Student: The target is a LysM peptidoglycan-binding domain-containing protein from Streptomyces.

Its sequence is: MTGHQADRPTDPQLARAPGSPSTRQLWVVVRGDSLQSIAARHSGRVADWRRIAELNGIDDPSGLRPGRTLLLPGPAEY

The starting nanobody, numbered sequentially along its chain, is: AVQLQASGGGFVQPGGSLRLSCAASGFTSSNAAVGWFRQAPGKEREFVSFIIWNNGTTYYEDSVKGRFTISRDNSKNTVYLQMNSLRAEDTATYYCAAFVVVTSGGRITVKLYWGQGTQVTVSS

Structure prediction before any mutation:
Amino acid sequence: MTGHQADRPTDPQLARAPGSPSTRQLWVVVRGDSLQSIAARHSGRVADWRRIAELNGIDDPSGLRPGRTLLLPGPAEY
Amino acid sequence: AVQLQASGGGFVQPGGSLRLSCAASGFTSSNAAVGWFRQAPGKEREFVSFIIWNNGTTYYEDSVKGRFTISRDNSKNTVYLQMNSLRAEDTATYYCAAFVVVTSGGRITVKLYWGQGTQVTVSS
Repeated sequence: MTGHQADRPTDPQLARAPGSPSTRQLWVVVRGDSLQSIAARHSGRVADWRRIAELNGIDDPSGLRPGRTLLLPGPAEY
Repeated sequence: AVQLQASGGGFVQPGGSLRLSCAASGFTSSNAAVGWFRQAPGKEREFVSFIIWNNGTTYYEDSVKGRFTISRDNSKNTVYLQMNSLRAEDTATYYCAAFVVVTSGGRITVKLYWGQGTQVTVSS
């Protein structure tokens, strides 16, 4: 498990300001990621995976392949 | 239009180094991830490394982490992949790619653009 310590953004601006589409961040899927694990790391709430799926038009979360780039909701969009 | 021009491939012995370059242009916003996929003969195309254009966050496939370094020149529209400690299994065609956030019909999506491949061959 893994060199998955890439500098994933935790934008302080997202933690302090009302969210909008302009505060959305990109996330490059790496091996071992799921929507659930990404949600847990990004927002702290596993259940937010549904908001990530909706924003990216993902109908089948099990088809998430490494290298897929997701747009993550801003803090206020959850 | 987004255009990606990759260069820097070649032949190298195991343990050697190469630096790939990708000149990127045509972005209408800085909200993009630019980087590299590779495809070896008989294998599927796989993610190698990406950098987030506006904040510099980097991502690496596990097998290249610690050996490859992706970077961006702050004054240029160019992304570099420094490949050190090369191994035979790194032999592949390397493709520069960009995921660009676009707005079309009021919908925000991520669109994928590809550059031409550059060959990296690691052989003793």

Tutor: Every structure here is predicted, and every verdict on binding is computed from those models rather than measured.

Student: What does I108->D do in the binder's CDR3?

Tutor: It is predicted to stabilize the complex. Isoleucine rests against target P21, whereas aspartate, in a shifted pose, lies against target R24 and L71 and forms a salt bridge with R24. That charge pairing probably explains the gain. This mutant becomes the current lead.

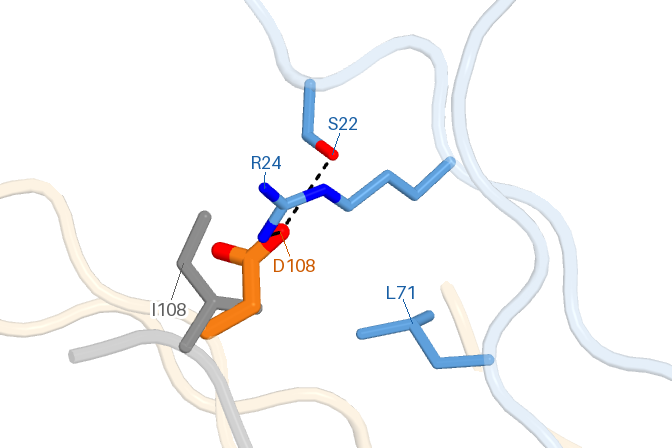
I108->D with target S22, R24 and L71, the old binder overlaid on the new pose; the old side chain is gray, the new one orange and the target's residues blue. The close-ups each come from a single predicted structure, whose polar contacts are dashed; the text counts only contacts that most of the models share.

Student: Suppose that lead takes N31->P, Y59->E, D108->M and K111->R together.

Tutor: The set is predicted to be very harmful, and no reliable pose emerges. In the lead, binder N31 hydrogen-bonds to the backbone of target R24, binder Y59 covers target W27, V28 and V30, and binder D108 supplies the salt bridge. Binder K111 has no consistent partner. With several contacts at risk, no single substitution can be blamed.

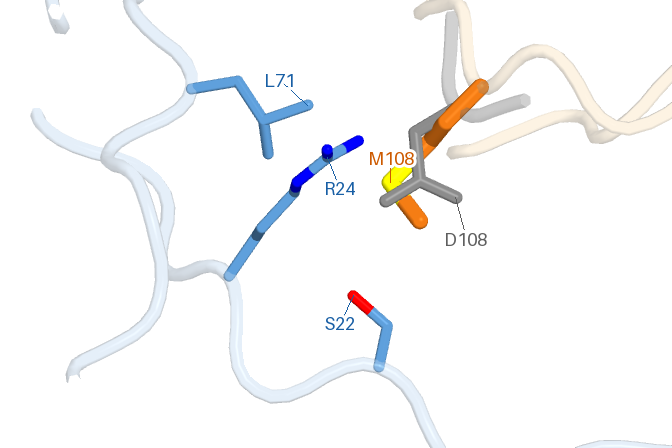
D108->M overlaid on the earlier pose, with target S22, R24 and L71.

Student: And D108->Y alone?

Tutor: That is predicted to destabilize the complex. The pose moves, tyrosine settles on target P21 as isoleucine did, and binder V110 loses target L71. The salt bridge is gone too, suggesting that charge matters more here than bulk. Aspartate stays.

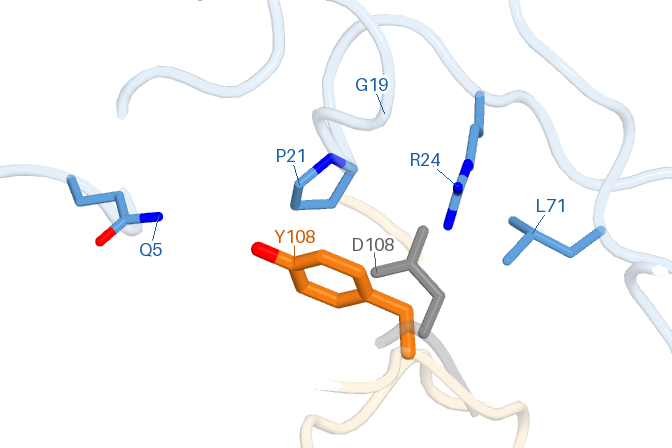
D108->Y in the new pose, with target Q5, G19, P21, R24 and L71.

Student: What about F99->N, also in CDR3?

Tutor: This substitution is predicted to be helpful. Phenylalanine only leans on target T69, while asparagine keeps that contact and adds a hydrogen bond. An amide plausibly suits threonine's hydroxyl better than a nonpolar ring does. The pose also adjusts, bringing binder N31 against target L26. The current lead now carries N99 and D108.

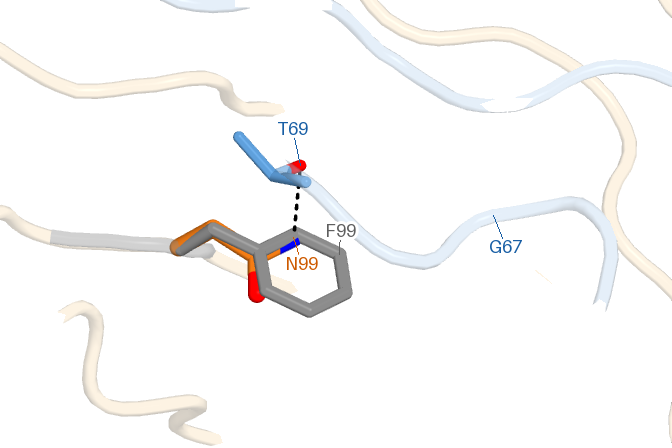
F99->N in the new pose, with target G67 and T69.

Student: How does A32->F in CDR1 fare?

Tutor: It is predicted to be harmless, with no real gain. Although the pose shifts, phenylalanine only grazes target L26, just as alanine does, so the ring seems to add little useful surface. The lead keeps alanine.

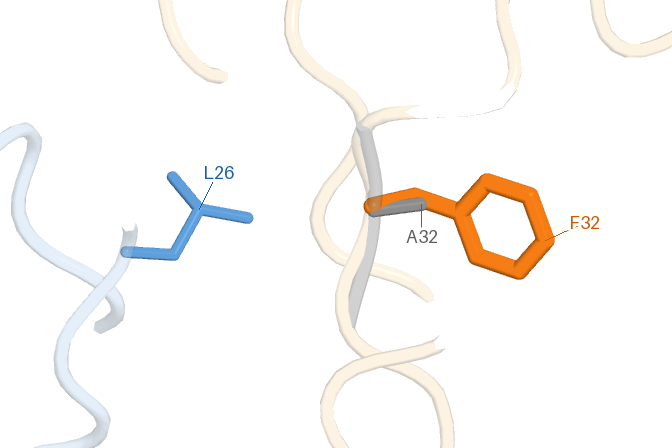
A32->F in the new pose, with target L26.

Student: What happens with N31->I, F50->D, Y59->M and V101->I?

Tutor: They are predicted to destabilize the complex severely, leaving no dependable pose. In the lead, CDR2 residues F50 and Y59 both meet target V28, while binder N31 and V101 meet target L26. Putting a charge beside a valine and removing both aromatic rings could be costly, but this mutant cannot separate the causes.

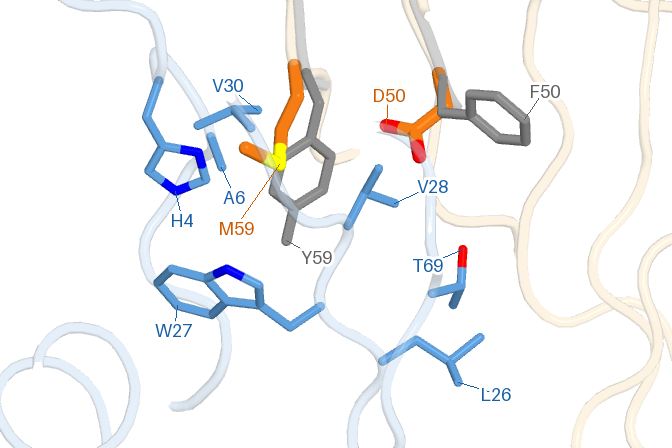
Y59->M and F50->D overlaid on the earlier pose, with target residues including W27, V28 and V30.

Student: Take N99->Q, V101->I, G106->Y and V110->I, all in CDR3.

Tutor: Together they are predicted to stabilize the complex. The longer Q99 keeps the contacts with target T69 and adds hydrogen bonds to the backbone of target G67 and T69. Binder I101 holds target L26 and L71 and also reaches S22. Binder Y106 lies on target L14 and P18, where glycine had no regular contact. Binder I110 extends from target L71 to L26, T69 and L70.

As the pose shifts, binder D108 gains a hydrogen bond to target S22 and contact with L71. Meanwhile binder I52 eases off target L26, and binder E61 loses a salt bridge to target R31. The longer side chains seem to fit the target's strands more fully, though none earns the credit alone. All four enter the current lead.

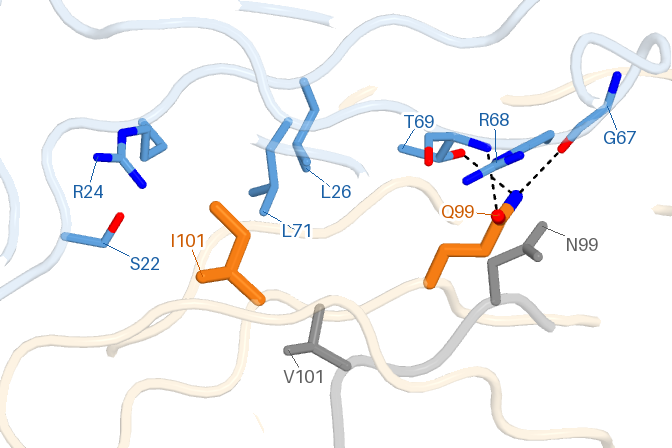
N99->Q and V101->I, with target residues including S22, L26, G67, T69 and L71.

Student: From there, what about N31->E, Y59->F, Y106->R and I110->Y?

Tutor: This mutant is predicted to be very harmful. Binder F59 preserves tyrosine's contacts, but in the altered pose binder E31 only skims target T23, R24 and L26, and binder R106 has no steady partner. Binder Y110 retains only target T69, and binder D108 loses its bond to target S22. Poorer packing around target L26 and L71 is a plausible cause.

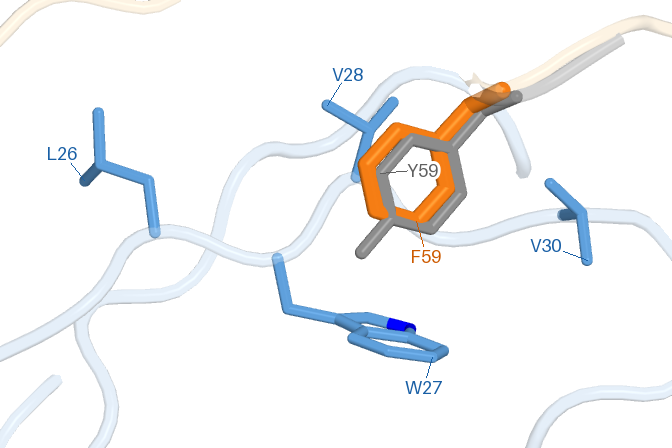
Y59->F, with target L26, W27, V28 and V30.

Student: What does Y106->R do by itself?

Tutor: Alone it is predicted to be harmless. Arginine still lies along target L14 and P18, and also contacts target R16 and hydrogen-bonds to its backbone. Binder E61 regains its salt bridge with target R31. None of this brings a net gain, so tyrosine stays, but the previous loss evidently involves the other substitutions.

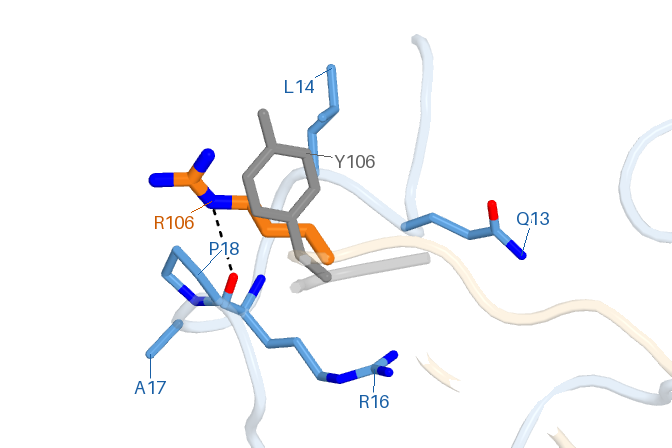
Y106->R, with target Q13, L14, R16, A17 and P18.

Student: And A32->H?

Tutor: Histidine is predicted to be harmful. It hardly reaches target L26, and although binder I52 gains contact with that leucine, binder N31 loses it. Binder F37 and Q99 also let go of target G67. Since phenylalanine was tolerated in an earlier lead, size alone is an unlikely reason, and the local contact doesn't explain the difference.

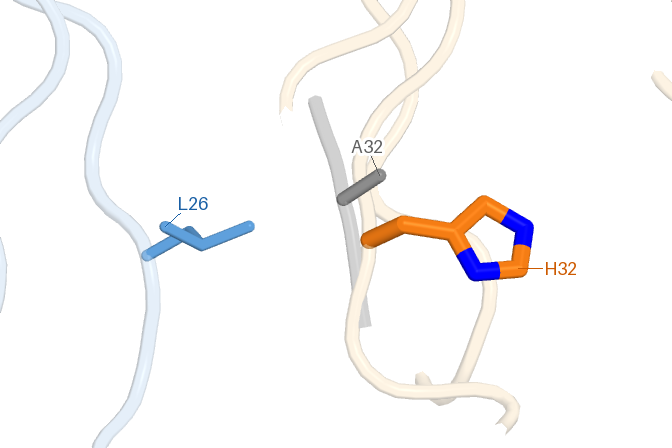
A32->H, with target L26.

Student: Next door in CDR1, how does N31->L do?

Tutor: It is predicted to destabilize the complex greatly. Asparagine sits against target L26, but leucine finds no lasting contact. The binder repositions, its A32 and I52 meeting L26 instead, while its I101, Y106 and D108 lose target L71, L14 and S22, respectively. Asparagine may help set the pose that CDR3 needs. A nonpolar neighbor does not always call for a nonpolar replacement.

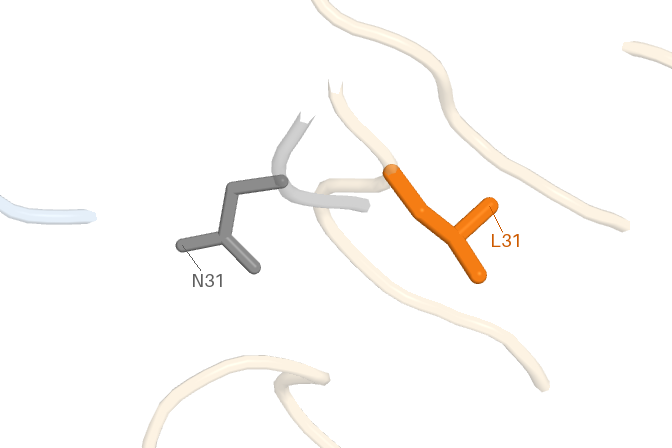
N31->L, with the old binder overlaid on the new pose.

Student: What about I52->P in CDR2?

Tutor: Proline is predicted to be very harmful. Isoleucine only brushes target L26 and V28, and proline brushes just L26. Farther away, binder N31 loses target L26 and binder Y106 loses target L14. Proline restricts the backbone and lacks an amide hydrogen, so it may disturb the shape of CDR2.

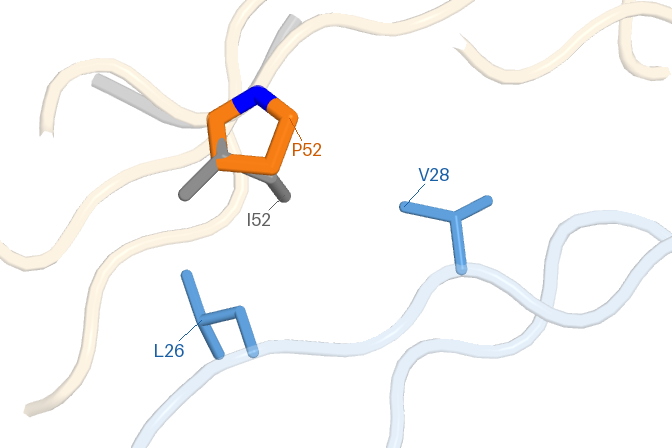
I52->P, with target L26 and V28.

Student: And T103->L in CDR3?

Tutor: That is predicted to destabilize the complex. Threonine lightly touches target R16, S20 and S22, and leucine does so only with R16 and S22. Binder I52 gains target L26, while binder D108 loses target L71. A small polar residue may suit these polar neighbors better, though such faint contacts are thin evidence.

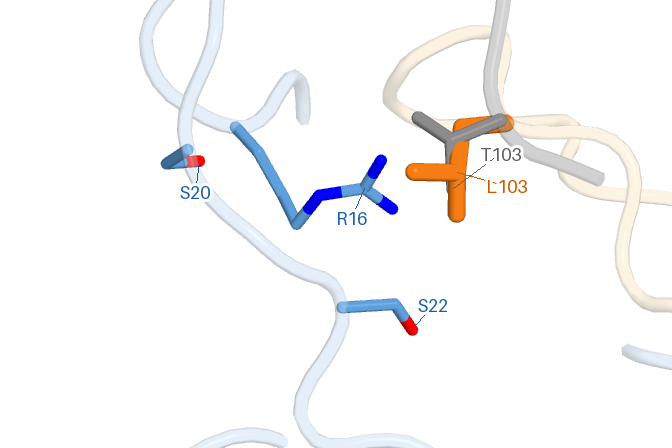
T103->L, with target R16, S20 and S22.

Student: Back in CDR2, what does I52->Y give?

Tutor: It is predicted to be strongly harmful. Tyrosine presses on target L26 and V28 and hydrogen-bonds to the V28 backbone, and binder R107 and D108 gain polar links to target D11 and Q13. However, binder N31, F47 and Y59 lose target L26, P66 and V28, respectively. The ring may win its own contacts by displacing more valuable ones.

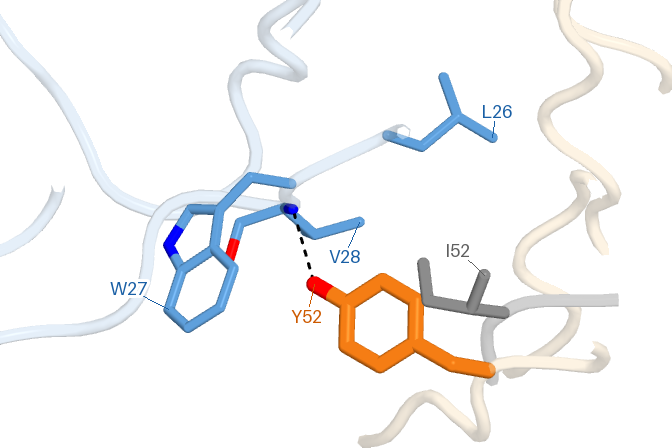
I52->Y, with target L26, W27 and V28.

Student: How about Y106->D?

Tutor: The substitution is predicted to be harmless. Aspartate gives up the packing against target L14 and P18 and merely skirts Q13, A15 and R16, while binder E61 pairs with target R31 again. With tyrosine, arginine and aspartate performing alike, this position seems to contribute little. The lead is unchanged.

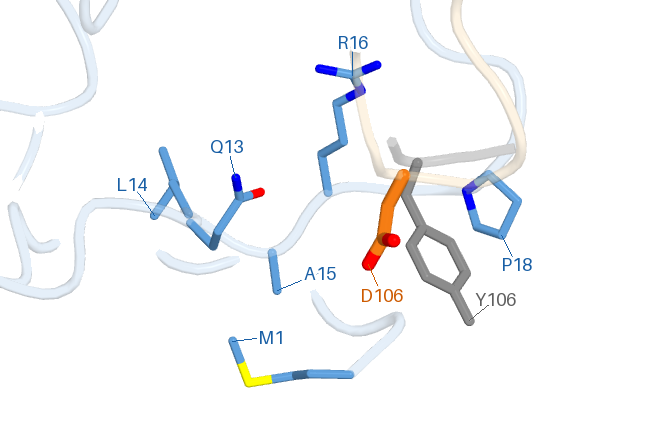
Y106->D, with target residues including Q13, L14, A15, R16 and P18.

Student: Consider N31->W, Y59->F, Q99->Y and I101->F.

Tutor: The combination is predicted to be harmful. Binder F59 keeps its partners, but W31 has no stable one. Binder Y99 meets target R68 and bonds to the T69 backbone, without glutamine's other hydrogen bonds. Binder F101 stays on target L26 but trades S22 and L71 for T10 and P12. In this shifted pose, binder D108 loses its bonds to target S22 and R24. The larger rings may push CDR3 out of place.

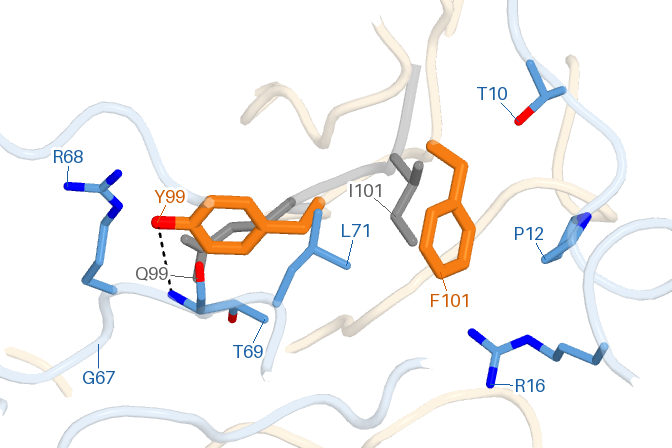
I101->F and Q99->Y in the new pose, with target residues including T10, P12, R68 and T69.

Student: What of N31->G, I101->L, R107->S and D108->R?

Tutor: These are predicted to destabilize the complex sharply, with no trustworthy pose. In the lead, binder D108 forms salt bridges with target R16 and R24 and hydrogen bonds with Q13 and S22, so an arginine there would probably be repelled. Binder R107 only grazes target L14, but changing binder N31 and I101, both against target L26, may add to the damage.

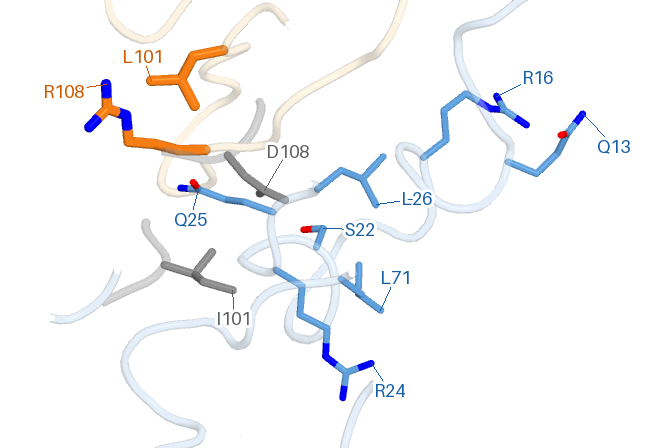
D108->R and I101->L, with target residues including R16, S22, R24, L26 and L71.

Student: And Y59->L, Q99->H, Y106->D and D108->V?

Tutor: This set is predicted to be very harmful, again without a convincing pose. Y106->D is tolerated alone, which points toward the others. Valine cannot pair with the target's arginines, histidine may miss glutamine's bonds to target G67 and T69, and leucine offers no flat ring to target W27, V28 and V30.

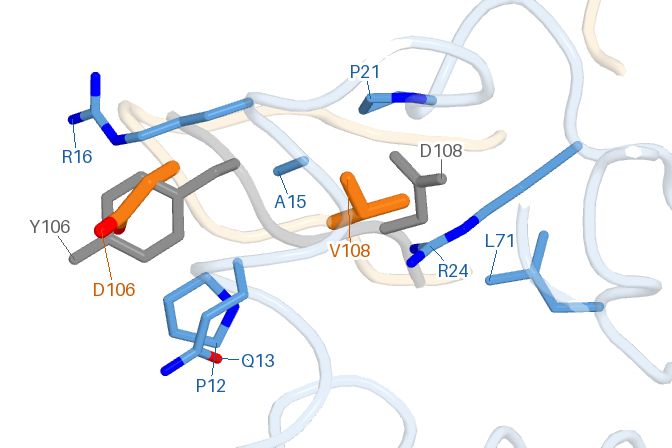
D108->V and Y106->D, with target residues including Q13, R16, R24 and L71.

Student: Which design is best overall?

Tutor: The current lead, which differs from the start by F99->Q, V101->I, G106->Y, I108->D and V110->I. It is predicted to form a far more stable complex, and its interface is modelled with confidence.

Its sequence is: AVQLQASGGGFVQPGGSLRLSCAASGFTSSNAAVGWFRQAPGKEREFVSFIIWNNGTTYYEDSVKGRFTISRDNSKNTVYLQMNSLRAEDTATYYCAAQVIVTSGYRDTIKLYWGQGTQVTVSS

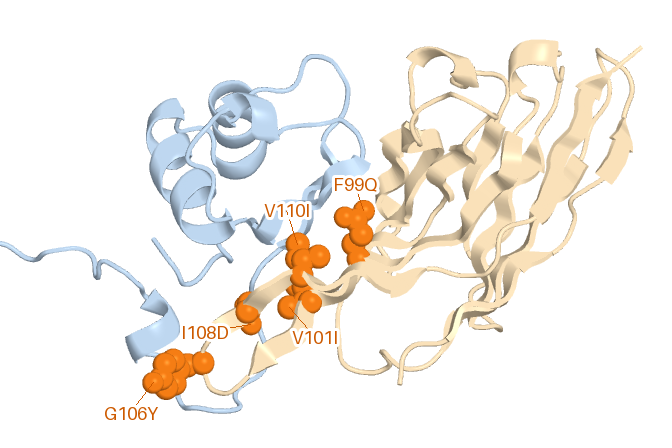
The whole final complex, with the target pale blue, the binder pale orange and the side chains that differ from the start as orange spheres.

Student: So what does this target want from a binder?

Tutor: The predictions favor aspartate at binder position 108, facing target R16 and R24, and an amide at 99 to hydrogen-bond with target T69, with glutamine also reaching the G67 backbone. They favor aliphatic side chains at 101 and 110 over target L26 and L71, although the isoleucines' benefit appears only within a group. Binder aromatics F37, F47, F50 and Y59 cover target W27, V28, V30, P66 and G67, and binder position 106 is permissive.

They also favor keeping binder N31, I52 and T103, however modest their contacts look. They argue against removing the negative charge at 108, against proline or tyrosine at 52, leucine at 31 or 103 and histidine at 32, and against adding bulk that gains local contacts at the expense of the surrounding interface.